# Reshaping a nanobody against a DUF2141 domain protein

The starting design was a nanobody of 118 residues with no well-defined position on its target, a DUF2141 domain-containing protein from Roseobacteraceae. All structures and outcomes here came from a predictive model rather than measurement, and real binding may differ.

Target: MNKLFALTLFGAVLPLGALAEGVTLTVEGLRNDRGEVLVAVFDQAEAFDRLDFDKVVDFAEIPAHMGQVVHQFRALTSGPYAIFLFHDENSDQDLNFEGTTLLEGLGASGAANSGDDPDFSAASFPSGPVRIKVHYEE

Starting nanobody: EVQLVESGGGLVQPGGSLRLSCAASDYISGREALGWYRQAPGKGREFVAAIFNPDSTNYADSVKGRFTISRDNSKNTVYLQMNSLRAEDTAVYYCAAIHILNPGAAYWGQGTQVTVSS

This is the structural model for those sequences.
Amino acid sequence: MNKLFALTLFGAVLPLGALAEGVTLTVEGLRNDRGEVLVAVFDQAEAFDRLDFDKVVDFAEIPAHMGQVVHQFRALTSGPYAIFLFHDENSDQDLNFEGTTLLEGLGASGAANSGDDPDFSAASFPSGPVRIKVHYEE
Amino acid sequence: EVQLVESGGGLVQPGGSLRLSCAASDYISGREALGWYRQAPGKGREFVAAIFNPDSTNYADSVKGRFTISRDNSKNTVYLQMNSLRAEDTAVYYCAAIHILNPGAAYWGQGTQVTVSS
Repeated sequence: MNKLFALTLFGAVLPLGALAEGVTLTVEGLRNDRGEVLVAVFDQAEAFDRLDFDKVVDFAEIPAHMGQVVHQFRALTSGPYAIFLFHDENSDQDLNFEGTTLLEGLGASGAANSGDDPDFSAASFPSGPVRIKVHYEE
Repeated sequence: EVQLVESGGGLVQPGGSLRLSCAASDYISGREALGWYRQAPGKGREFVAAIFNPDSTNYADSVKGRFTISRDNSKNTVYLQMNSLRAEDTAVYYCAAIHILNPGAAYWGQGTQVTVSS
């Protein structure tokens, strides 16, 4: 895959556009190494705004590691995209609640703080790098 | 702003069944955990059941195996099928929509009375 930015700026043979291939997702704020991060990628506003998981354009299960993980979606070159993800700590591929208290962490593109709920317009980004923080209920 | 209206409560004998409905004034999205709470006289509000997405359900221990929560997104409605009702199920039942990213922004219905009398 493409290497460090410093290589591309000083006579590296890589064309400038090579850094725009696909989406590079960095997931931050993971609280442990358990399970996976389940990532849903949307390219349709209505699907994202409704969290219609039958309408994702791409999906990933990324092994969780405390702090952060990185994943690349090489095929996602057109954009705009929006992302919803959660930390599936028990690997049951489902969000877990006790009552209505979420037991697992969530994240979305365009959501800087716990409680942010961007619609597709606010969450969308072109292809390229995106960073998403995971937020857990306190 | 979502408004929730419960219906389907009533008086029923022990062992009977009721189906509660909760109609939302706006679409019910995958961004909200939808649930039922209940409150008996002189007691705090207690959790009954919740659904997030069509397949992710969660129940209080006291109702497992007897109650089933479901949703119909095309009708913006959540249901609670209550079977094998007991006197201790007597309460006002409240529908709630609790945003998974901002739980402090919950919406509550006005409640529907369920009475199970011998």

Numbering runs sequentially along each chain, not by an antibody scheme. Every swap was made in the best nanobody so far, called the template.

## 1. Positions 27, 58 and 100

The first mutant combined Y to K at position 27 in CDR1, N to D at position 58 in CDR2 and I to V at position 100 in CDR3. None of the old residues had assignable contacts. The mutant scored about level with the template and was set aside, its placement still uncertain.

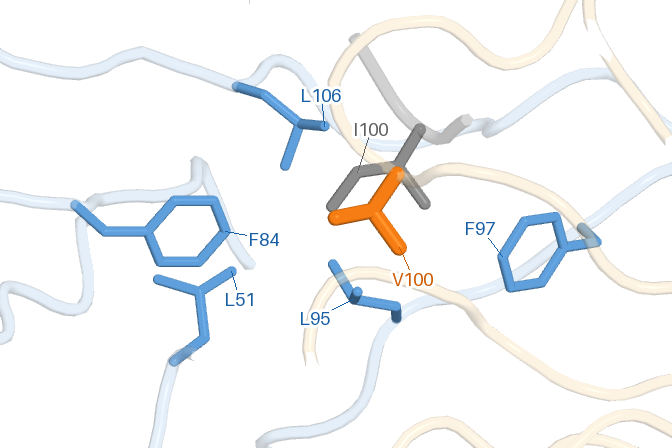
I to V at position 100 near target F84, F97 and L106, with the old side chain gray, the new one orange and target residues blue. In every panel, a dashed line is a polar contact in that particular model; the description keeps to bonds found in a majority of the models.

## 2. Positions 27 and 31

Two CDR1 residues without known partners were swapped, Y to G at position 27 and R to Q at position 31. The pair was predicted to impair binding. No reliable arrangement emerged to show which swap was responsible.

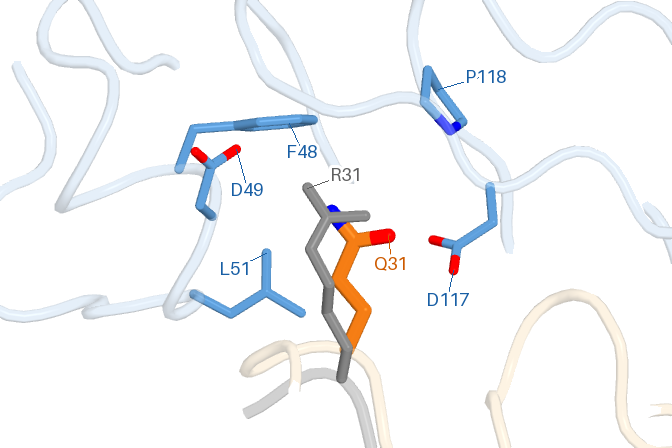
R to Q at position 31, with target F48, D49 and D117.

## 3. Position 31

R to G at position 31 removed the arginine side chain, whose partners were unresolved. This was computed to be unfavorable. There were again no dependable contacts, but the result suggested that arginine was useful here.

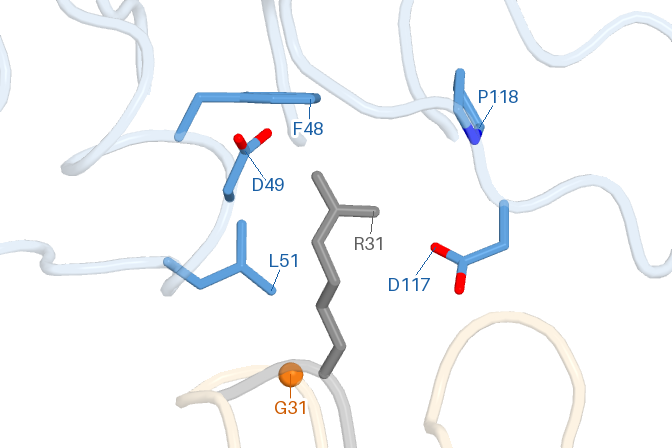
R to G at position 31, with target F48, D49 and D117.

## 4. Position 99

H to N at position 99 replaced a CDR3 histidine with no assignable contacts. The swap was predicted to improve binding, and this mutant became the template. The nanobody now took a definite position, with its N99 hydrogen-bonded to target D117. The smaller amide may have fitted beside this acidic loop more easily than the ring.

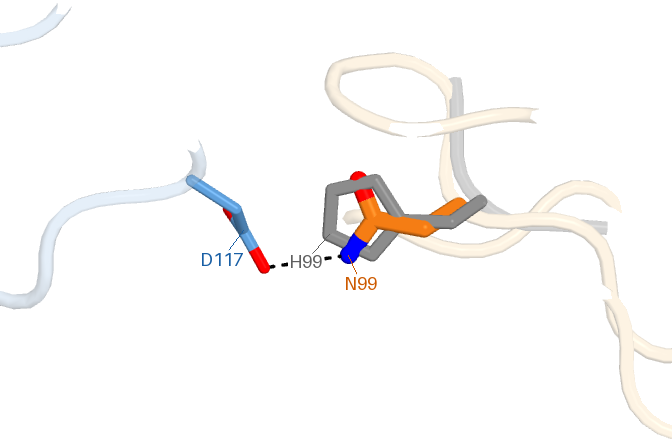
H to N at position 99, beside target D117.

## 5. Positions 101 and 103

CDR3 received L to A at position 101 and P to Q at position 103. The leucine had rested against target L106 and D117, with a backbone hydrogen bond to G115, while the proline lay against target E137.

Predicted binding was essentially unchanged, and the template stayed. Alanine only grazed the target, whereas glutamine kept the E137 contact and hydrogen-bonded to target T101. A gain at one site may have offset a loss at the other.

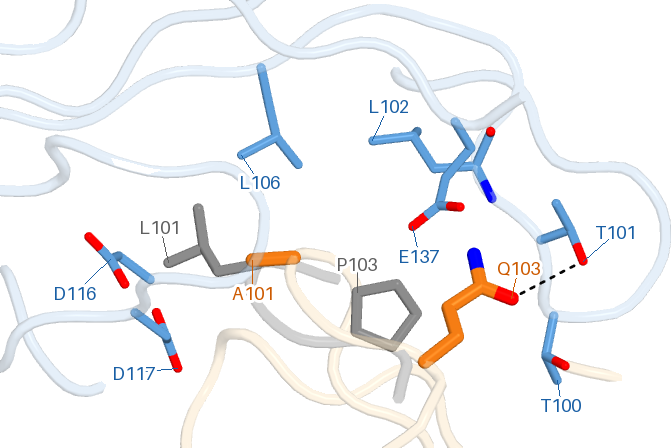
L to A at position 101 and P to Q at position 103, with target T101, L106, D117 and E137.

## 6. Position 101

L to T at position 101 replaced the same leucine, the partner of target L106, G115 and D117. The mutant scored below the template. Threonine touched only G115, without the backbone hydrogen bond, and CDR1 contacts shifted too. Its short, polar side chain, branched next to the backbone, probably suited this partly hydrophobic site poorly.

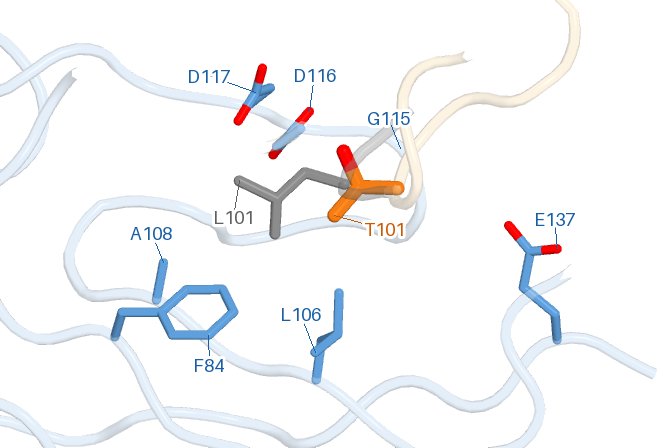
L to T at position 101, with target L106, G115 and D117.

## 7. Position 31

R to E at position 31 reversed a charge. In the template, the arginine formed salt bridges with target D49 and D117, lay against D49 and L51, and hydrogen-bonded to the backbone of F48, D49 and P118.

The mutant was expected to be a far weaker binder, and its placement became uncertain. Glutamate would probably be repelled by both aspartates, and it cannot donate arginine's hydrogen bonds. Glutamine and glycine had also lacked the positive charge.

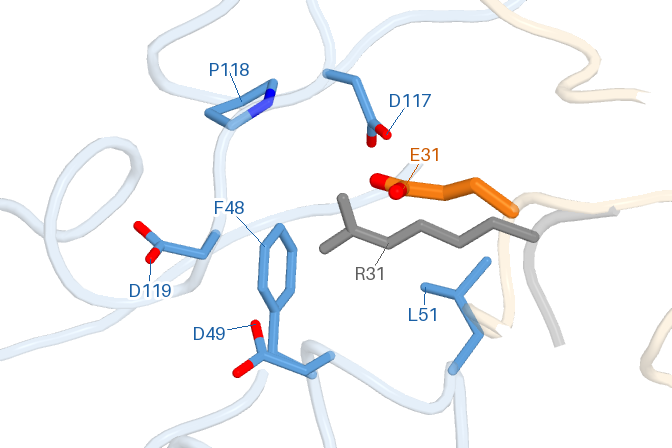
R to E at position 31, with target F48, D49, D117 and P118.

## 8. Positions 33 and 101

This mutant paired A to I at position 33 in CDR1 with L to F at position 101. The alanine had touched target F97 and T100, and the leucine target L106, G115 and D117.

Together the swaps were computed to be favorable, and both entered the template. Isoleucine additionally reached target L102, while phenylalanine kept leucine's contacts and added target F84, A108 and D116. Fuller hydrophobic packing was the likely reason, although neither swap could be credited alone.

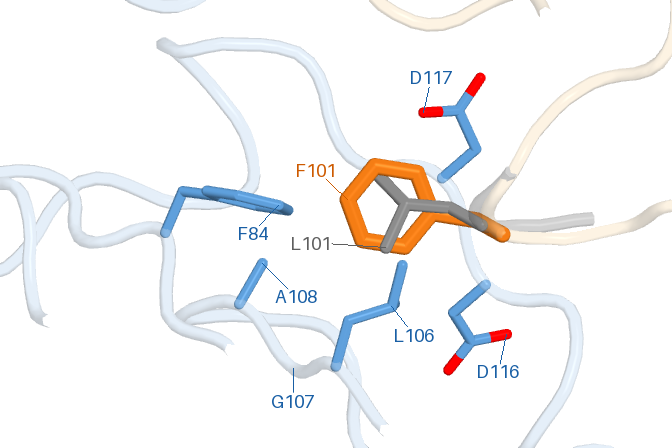
L to F at position 101, with target F84, L106, A108 and D117.

## 9. Position 30

G to N at position 30 altered a CDR1 residue whose backbone hydrogen-bonded to that of target R50. The mutant scored above the template and replaced it. Asparagine preserved that bond, lay against target L51 and hydrogen-bonded to its backbone, a role that binder N53 gave up. The short amide probably anchored CDR1 more closely to this loop.

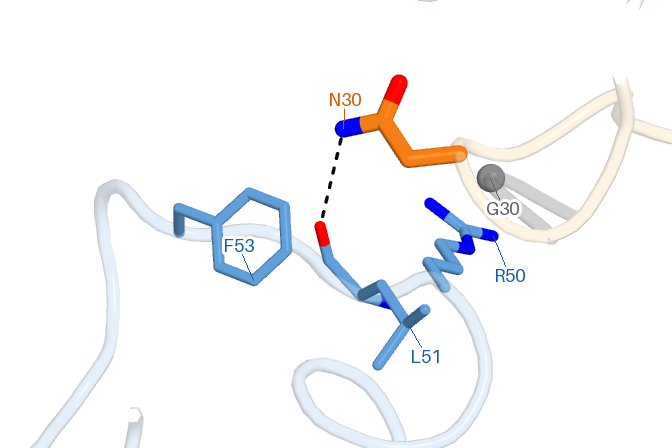
G to N at position 30, with target R50, L51 and F53.

## 10. Position 30

N to L at position 30 exchanged the partner of target R50 and L51 for a nonpolar residue of similar size. The swap was expected to hurt. Leucine leaned on R50 but lost the hydrogen bonds and the L51 contact, suggesting that polar bonding or backbone shape mattered more than bulk.

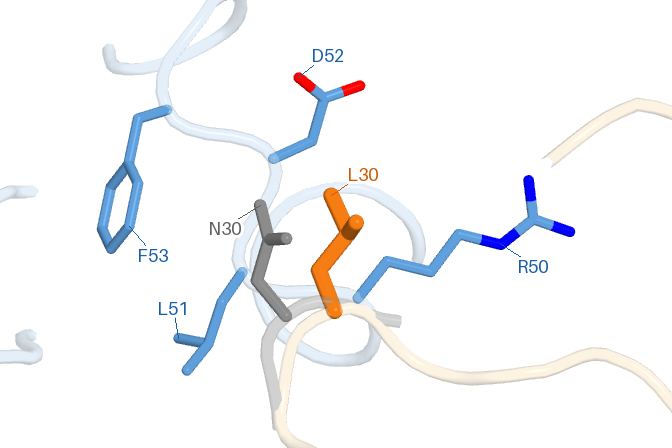
N to L at position 30, with target R50, L51 and F53.

## 11. Position 101

F to V at position 101 replaced a ring that contacted target L51, F84, L106, A108 and D117. This was predicted to impair binding. Valine touched only target G115 and D117, and the backbone hydrogen bond to G115 disappeared. Like threonine, it seemed too short for the hydrophobic patch. Alanine had been tolerated, but it was unbranched and came with a possibly compensating swap.

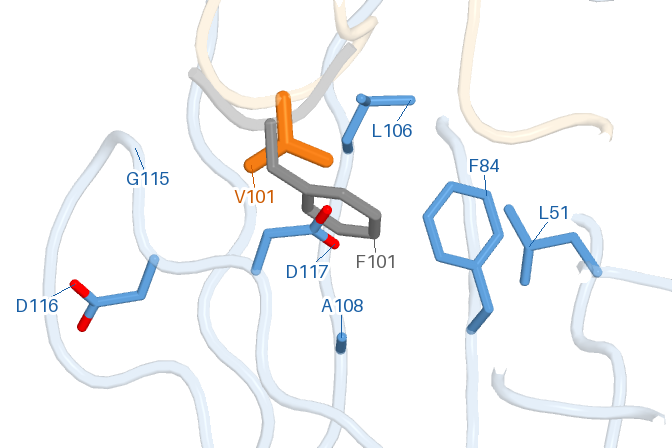
F to V at position 101, with target L51, F84, L106 and A108.

## 12. Position 33

I to S at position 33 put a small polar residue where isoleucine had met target F97, T100 and L102. The mutant was expected to be a weaker binder. Serine retained only F97, binder F52 and S56 lost contact with that ring, and binder Y37 moved its hydrogen bond from target T100 to G99. A nonpolar side chain here apparently supported the surrounding contacts.

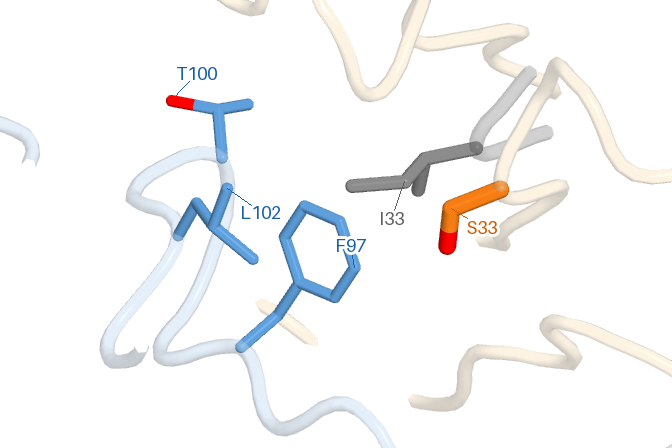
I to S at position 33, with target F97, T100 and L102.

## 13. Positions 34, 54 and 56

L to I at position 34 in CDR1 accompanied P to E at position 54 and S to N at position 56 in CDR2. Only the serine had consistently engaged the target, hydrogen-bonding to D94 and touching F97.

The combination was predicted to improve binding and became the template. Asparagine lay against target D94 and F97 and hydrogen-bonded to the backbone of L95. Binder I34 made no lasting contact, and binder E54 sat near the like charge of target D54. The asparagine offered the most plausible explanation, but it was never tested alone.

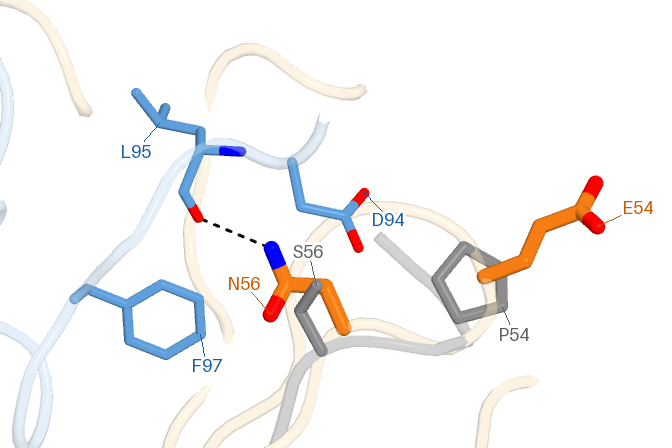
S to N at position 56 and P to E at position 54, with target D94, L95 and F97.

## 14. Position 102

N to D at position 102 added a charge to a CDR3 residue resting on target G115. The swap was computed to be roughly neutral and was not kept. Aspartate made the same contact, which apparently did not require the amide.

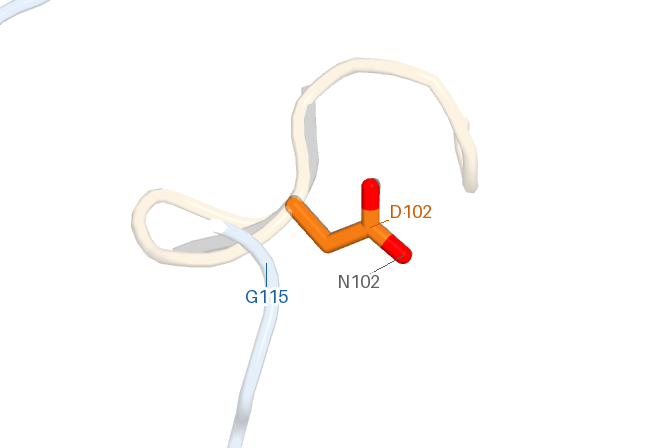
N to D at position 102, beside target G115.

## 15. Position 33

I to V at position 33 shortened the side chain lying against target F97, T100 and L102. The swap was expected to help and was carried forward. Valine gave up L102 but, unlike serine, held both F97 and T100. Binder N56 gained a hydrogen bond to target D94, and binder I100 reached target F97, while binder A50, N56 and N58 lost contacts with F97. Valine may have fitted more comfortably, but these mixed changes did not clearly explain the gain.

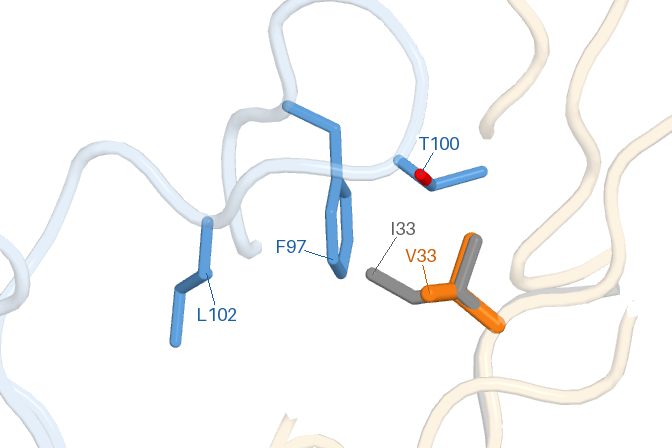
I to V at position 33, with target F97, T100 and L102.

## The resulting design

Mutant 15 was the best overall and scored far above the starting nanobody. It carried the new residues N30, V33, I34, E54, N56, N99 and F101, and its modelled interface was well defined.

Final nanobody: EVQLVESGGGLVQPGGSLRLSCAASDYISNREVIGWYRQAPGKGREFVAAIFNEDNTNYADSVKGRFTISRDNSKNTVYLQMNSLRAEDTAVYYCAAINIFNPGAAYWGQGTQVTVSS

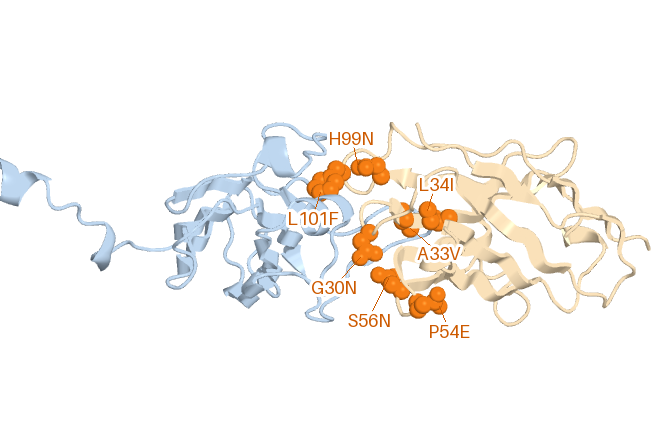
The final complex, with the target pale blue, the nanobody pale orange and side chains that differ from the start as orange spheres.

## What the target favored

The predictions favored hydrophobic packing bordered by polar anchors. A large nonpolar side chain at binder position 101, phenylalanine in the best design, covered target L51, F84, L106 and A108, with binder I100 alongside. Binder position 33 suited a modest nonpolar residue against target F97 and T100, with valine preferred to isoleucine. Binder Y37, F47 and F52 also met the target between L95 and T100, but were never varied.

Among the binder's polar positions, the predictions favored arginine at 31, facing target D49 and D117, and asparagine at 30 and 99, bonding to target L51 and D117 respectively. Asparagine at 56 was supported only as part of a group. They disfavored serine at 33, leucine at 30, short branched residues at 101 and every tested replacement of R31, above all a negative charge.